Interviewer: The target is a DUF982 domain-containing protein from the Rhizobium/Agrobacterium group.

Target sequence: MATGDWEKPVIIALPGFAHREVAGPFEALALLNEGWPTMAGAPFIKAKVACRAALEDRITPEQARRDFERAAREASRFQR

Starting nanobody, numbered sequentially: EVQLQESGGGLVQAGGSLRLSCAASGSTISNRAVGWYRQAPGKQREVVAVIMSGGETFYVDSVKGRFTISRDNAKNTVYLQMNSLKPEDTAVYYCNVYFPRSPHRREWGKGTLVTVSS

Backbone model:
Amino acid sequence: MATGDWEKPVIIALPGFAHREVAGPFEALALLNEGWPTMAGAPFIKAKVACRAALEDRITPEQARRDFERAAREASRFQR
Amino acid sequence: EVQLQESGGGLVQAGGSLRLSCAASGSTISNRAVGWYRQAPGKQREVVAVIMSGGETFYVDSVKGRFTISRDNAKNTVYLQMNSLKPEDTAVYYCNVYFPRSPHRREWGKGTLVTVSS
Repeated sequence: MATGDWEKPVIIALPGFAHREVAGPFEALALLNEGWPTMAGAPFIKAKVACRAALEDRITPEQARRDFERAAREASRFQR
Repeated sequence: EVQLQESGGGLVQAGGSLRLSCAASGSTISNRAVGWYRQAPGKQREVVAVIMSGGETFYVDSVKGRFTISRDNAKNTVYLQMNSLKPEDTAVYYCNVYFPRSPHRREWGKGTLVTVSS
């Protein structure tokens, strides 16, 4: 498995963002740092920590993928 | 649309140094996350180093202490300084920039080849 990228990208369609594929922890962290819809939830913080850790090879990219998916799902449900 | 041009690759002896450049045109990358990737023959492309919009940098363990990613905003360019090169660093090196508000993702360009001989 390539470091950094996920086998399957995460697809997001959040208000204010274009529909897009997120290929791995690098793109995910960049997106989380730029105008993410909610910055108060536990899933958001966990996703940032996990994606940072994956970029440093401290956890697998797929562990970060799961945390990012949760943050994206939360953002789509609770965004104002 | 942003266009990225990688350069600075070449043939170098083990222990040597190279500096790669990722020059952007068509849009500024000074406030964007930029990553350097590499693909060795027969292997999958892997991230090597990242610089975030706020300046925070990240490196894979195999290059920590040897590679440094940096940015020159005036030249709209991101660099990868590669020191103490090893034969296992041999790969085609690519840069990629992330634009969160754009639906288009940059397709991989040709990259720049780095060959490290023992």

Designer: Every structure and binding effect here is computed, not measured.

Interviewer: The first round makes V34→P and R105→S in the binder. V34 grazes target F26, and R105 forms a salt bridge with target E27. Would this mature affinity?

Designer: No, predicted affinity erodes, and no reliable pose emerges. Serine gives up the charge pairing, and proline may distort the strand beside CDR1.

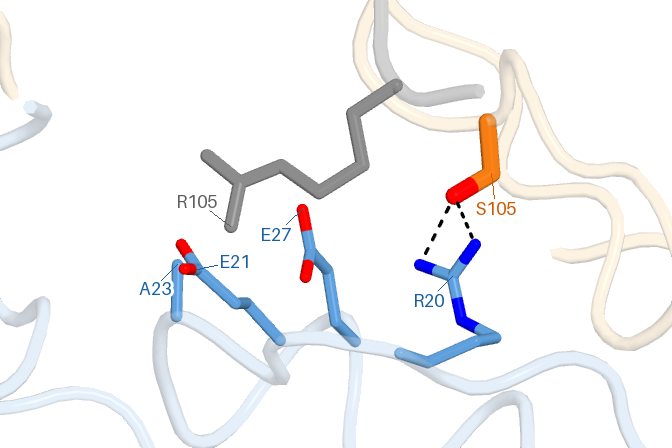
Binder R105→S near target R20 and E27, with the old side chain gray, the new one orange and target residues blue. In every panel, a dashed line is a polar contact in that particular model; only those that persist from model to model count as bonds in the text.

Interviewer: Back on the starting template, take F58→Y, Y59→E and N96→R. F58 rests against target L29, R52, L55 and E56, while Y59 and N96 skim target E56 and F26, respectively. Do they affect binding at all?

Designer: Yes, they weaken it in the model, leaving the pose uncertain. Possibly the new glutamate repels target E56, or the arginine suits F26 poorly.

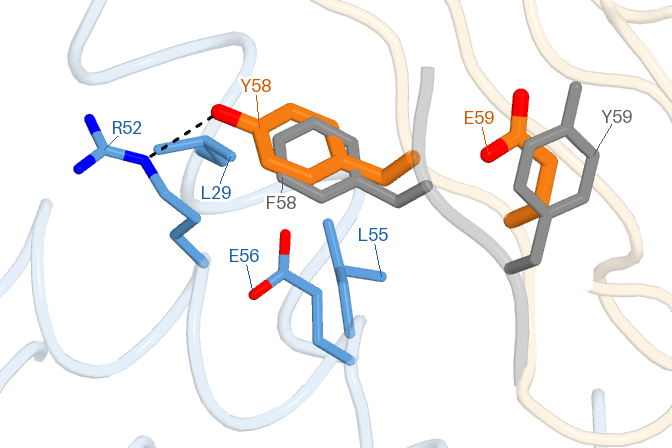
Binder F58→Y and Y59→E beside target L29, R52, L55 and E56.

Interviewer: Next come G35→R, Y98→D and P103→R. Y98 hydrogen-bonds to target R20 and packs against it, E27, A30 and L31. G35 brushes target F26, and P103 target A18 and H19. Is binding reduced?

Designer: Yes, predicted binding drops sharply, with no dependable pose. Aspartate would replace a broad ring with a negative charge near target E27, and arginine may crowd F26.

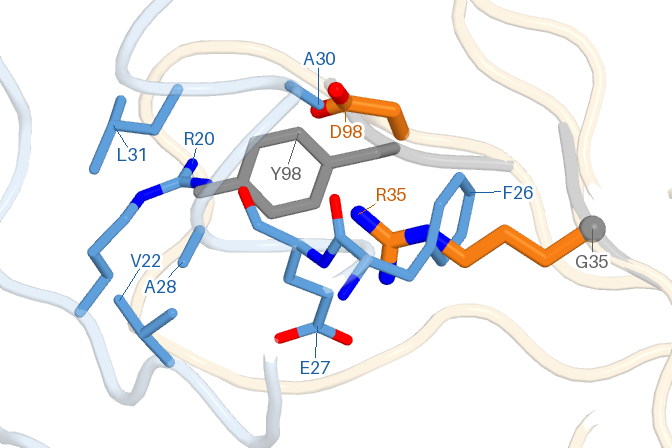
Binder Y98→D and G35→R, overlaid on the template's pose, near target R20, F26 and E27.

Interviewer: Binder P100 lies against target E34 and has a backbone hydrogen bond with R20. R101 contacts target F17 and bonds to the backbone of G16. With P100→G and R101→E, do we lose affinity?

Designer: Yes, computed affinity falls, and the placement is unclear. Glycine may loosen CDR3, while glutamate brings a like charge toward target E34.

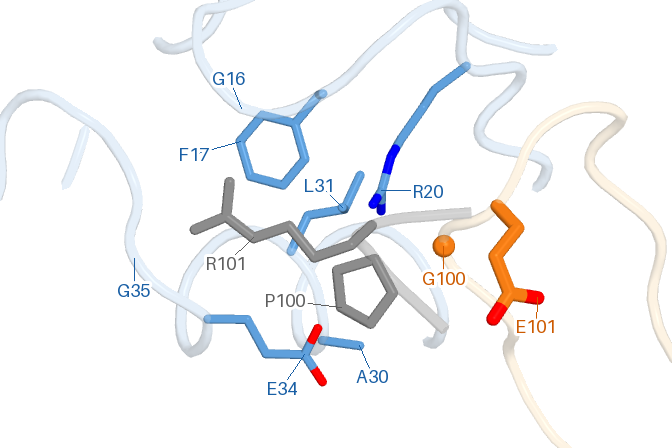
Binder P100→G and R101→E near target G16, F17, R20 and E34.

Interviewer: Would V50→I with P100→Q mature affinity? V50 sits against target F26, and P100 again meets target R20 and E34.

Designer: No, modelled affinity slips. Without a trustworthy pose, I can only suggest crowding at F26 or a changed loop shape.

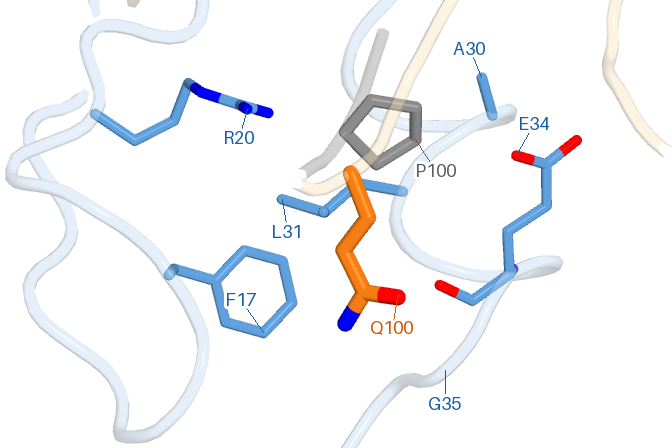
Binder P100→Q near target R20, L31 and E34.

Interviewer: Do Y98→R and F99→Y do anything? Y98 spans target R20, E27, A30 and L31, and F99 has a backbone hydrogen bond with R20.

Designer: Yes, they greatly weaken predicted binding, and no clear pose forms. Arginine could pair with target E27, but probably covers the nonpolar A30 and L31 less well than a ring.

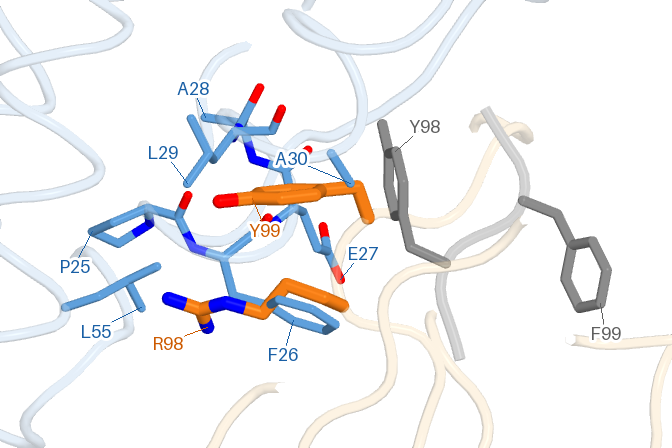
Binder Y98→R and F99→Y, overlaid on the template's pose, near target F26, E27 and A30.

Interviewer: Y59 only just reaches target E56, while P100 contacts target R20 and E34. Do Y59→F and P100→G reduce binding?

Designer: Yes, the prediction is weaker, with the pose unresolved. Both rounds with glycine at 100 lose ground, which suggests flexibility is costly, though neither isolates it.

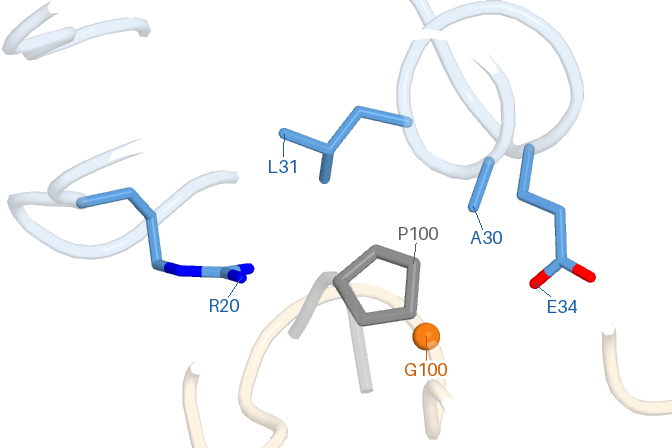
Binder P100→G near target R20, A30, L31 and E34.

Interviewer: R32 pairs with target E34, F58 covers the patch around target L55, and Y98 lies over target A30 and L31. If we make R32→F, F58→N and Y98→D, do we lose affinity?

Designer: Yes, expected affinity falls, and the binder has no convincing placement. A salt bridge and two packing rings go together, so the cause can't be singled out.

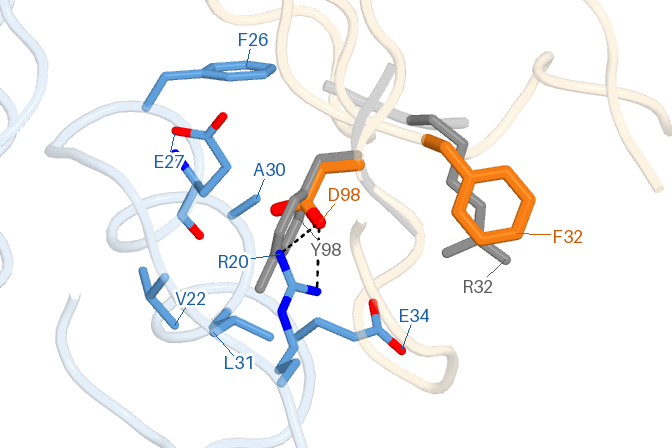
Binder Y98→D and R32→F near target R20, E27, L31 and E34.

Interviewer: Consider F58→I, S102→R and P103→K. F58 contacts target L29, R52, L55 and E56. S102 has a backbone hydrogen bond with target R20, and P103 skims A18 and H19. Is this affinity-maturing?

Designer: Yes, predicted affinity rises greatly, and this becomes the template. I58 keeps the old packing except on target L29, R102 retains the backbone bond, and K103 grazes target R20. Binder K64 and R106 gain salt bridges with target E56 and E27, respectively, though Y98 stops packing on R20 and R101 loses its bond to G16. The smaller isoleucine may let the binder settle differently, but the three edits share the credit.

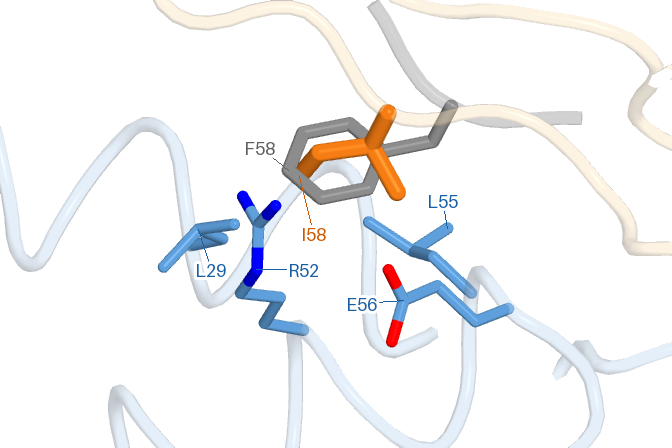
Binder F58→I beside target L29, R52, L55 and E56.

Interviewer: On that template, do E56→Y, Y98→H and R101→S change anything? Binder E56 pairs with target R52. Y98 bonds to target R20 and covers F26, E27, A30 and L31. R101 now just brushes target G16, F17, R20 and E34.

Designer: Yes, computed binding is much weaker, with no settled pose. Losing the salt bridge and shrinking the ring at 98 are both plausible causes.

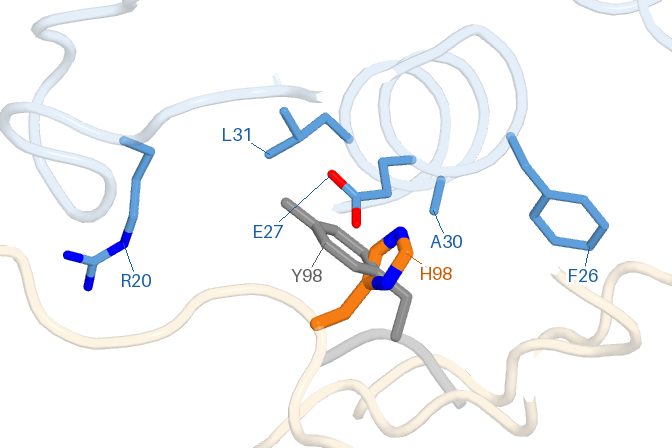
Binder Y98→H near target R20, F26, E27, A30 and L31.

Interviewer: Do P100→R and R101→T reduce binding? P100 still meets target R20 and E34, and R101 has only those glancing contacts.

Designer: No, predicted binding roughly holds, and the template stays. R100 keeps the backbone bond with target R20 and packs against G16 and F17, while T101 hardly reaches R20. Binder R32 loses its salt bridge with target E34, so gains may offset losses. Proline appears replaceable in this setting.

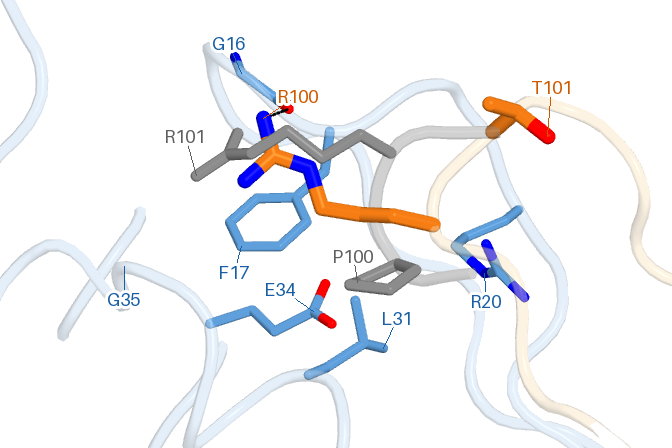
Binder P100→R and R101→T near target G16, F17, R20 and E34.

Interviewer: With I58→V, Y98→N and F99→D, do we lose affinity? I58 packs against target R52, L55 and E56, Y98 covers the helix around target A30, and F99 skims target R20.

Designer: Yes, modelled affinity falls steeply, and the pose is undetermined. All three edits remove nonpolar surface. Every replacement of Y98 so far accompanies a loss, although always alongside other edits.

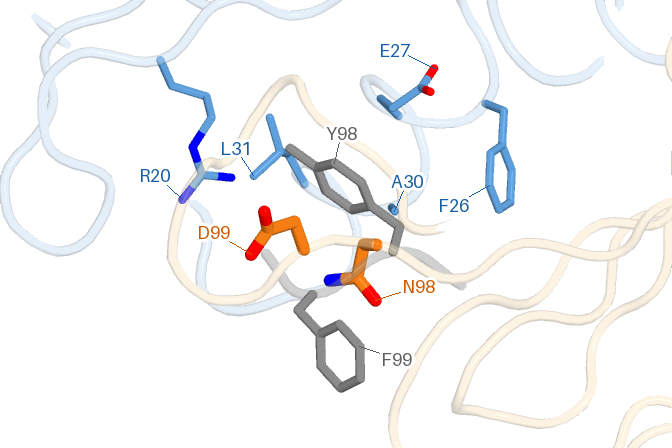
Binder Y98→N and F99→D, overlaid on the template's pose, near target R20, F26 and A30.

Interviewer: Would G35→V and R102→H mature affinity? G35 is at the edge of target F26, and R102 has a backbone hydrogen bond with target R20.

Designer: No, predicted affinity stays about flat, so neither is kept. V35 packs against target F26, and H102's backbone bond is with target H19. Binder P100 trades its bond with target R20 for one with A18, and R106 loses salt bridges with target D5 and E27. CDR3 seems to exchange contacts without net benefit.

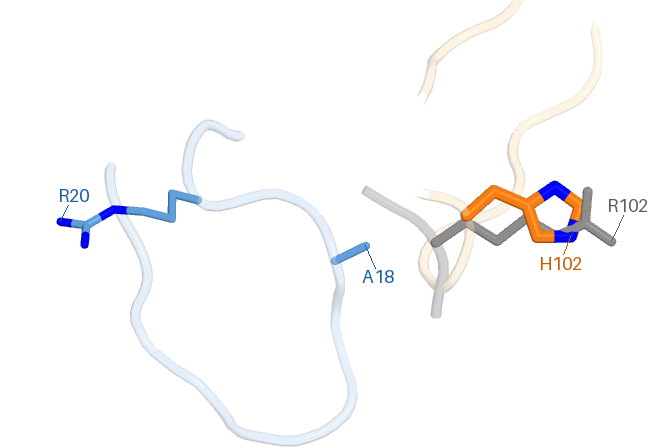
Binder R102→H near target A18 and R20.

Interviewer: Do I58→Y and R102→S affect binding? I58 sits against target R52, L55 and E56, and R102 has that backbone bond with target R20.

Designer: Yes, they weaken it greatly in the prediction. S102 keeps the bond. Y58 reaches target L29 but leaves E56, and binder K64 loses its salt bridge there. That nearly reverses the earlier rearrangement, suggesting a ring at 58 seats the binder less favorably, though the lost arginine may matter too.

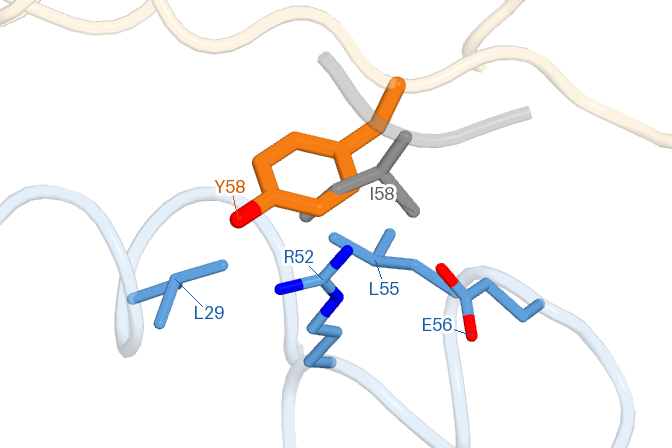
Binder I58→Y beside target L29, R52, L55 and E56.

Interviewer: S53 brushes target N33 and E34, and R101 lightly touches target G16, F17, R20 and E34. Do S53→R and R101→Y reduce binding?

Designer: No, predicted binding increases, and both edits enter the template. R53 forms a salt bridge with target E34, and Y101 packs against G16 and F17. Adding a complementary charge and a ring at loose contacts probably outweighs the costs: binder R102 loses its backbone bond with target R20, and R105 approaches that like charge.

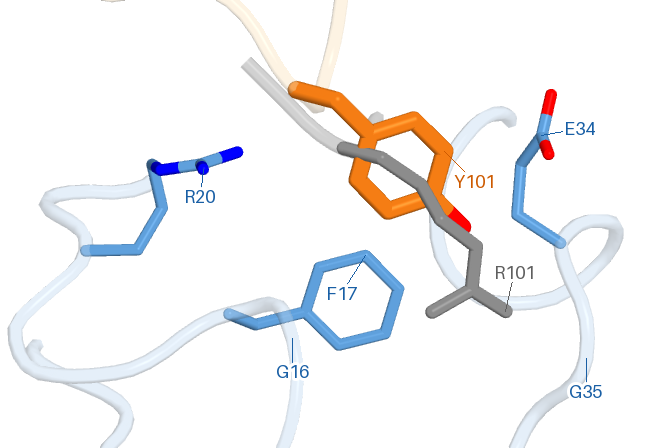
Binder R101→Y near target G16, F17, R20 and E34.

Interviewer: Binder M52 lies against target F26 and L29, and R53 pairs with target E34. If we make M52→W and R53→N, do we lose affinity?

Designer: Yes, computed affinity falls heavily, with no credible pose. Asparagine can't keep the salt bridge, and tryptophan may be too bulky where flexible methionine fits.

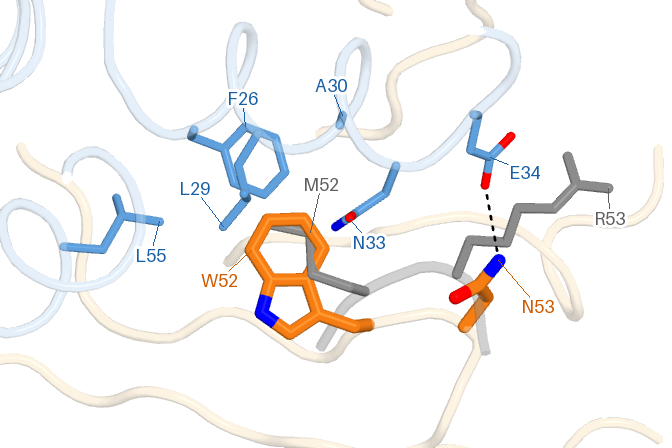
Binder M52→W and R53→N near target F26, L29 and E34.

Interviewer: Which design comes out best overall?

Designer: The template carrying S53→R, F58→I, R101→Y, S102→R and P103→K. It is predicted to bind far better than the start, with moderate confidence in its interface.

Final sequence: EVQLQESGGGLVQAGGSLRLSCAASGSTISNRAVGWYRQAPGKQREVVAVIMRGGETIYVDSVKGRFTISRDNAKNTVYLQMNSLKPEDTAVYYCNVYFPYRKHRREWGKGTLVTVSS

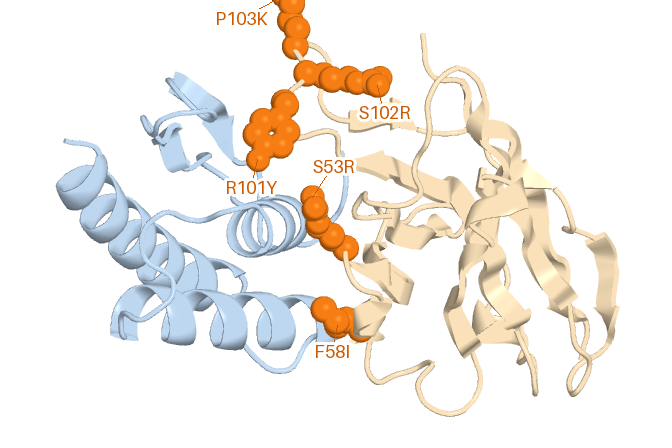
The final complex, with the target pale blue, the binder pale orange and side chains that differ from the start as orange spheres.

Interviewer: What does this target want from a binder?

Designer: The predictions favor nonpolar cover for the helix bearing target F26, supplied by binder A33, V50, M52 and the tyrosine at 98. They favor isoleucine at binder 58 against target L55, and tyrosine at 101 against target G16 and F17.

Around that core, they favor complementary charges: binder R32 and R53 for target E34, binder R106 for target E27, binder E56 for target R52, and binder K64 for target E56. Binder 100 holds target R20 through a backbone hydrogen bond, with either proline or arginine.

They disfavor replacing binder Y98, dropping those charge pairs, or placing glycine at 100, tyrosine at 58 or tryptophan at 52. Since every round combines edits, each preference for a single position remains an inference.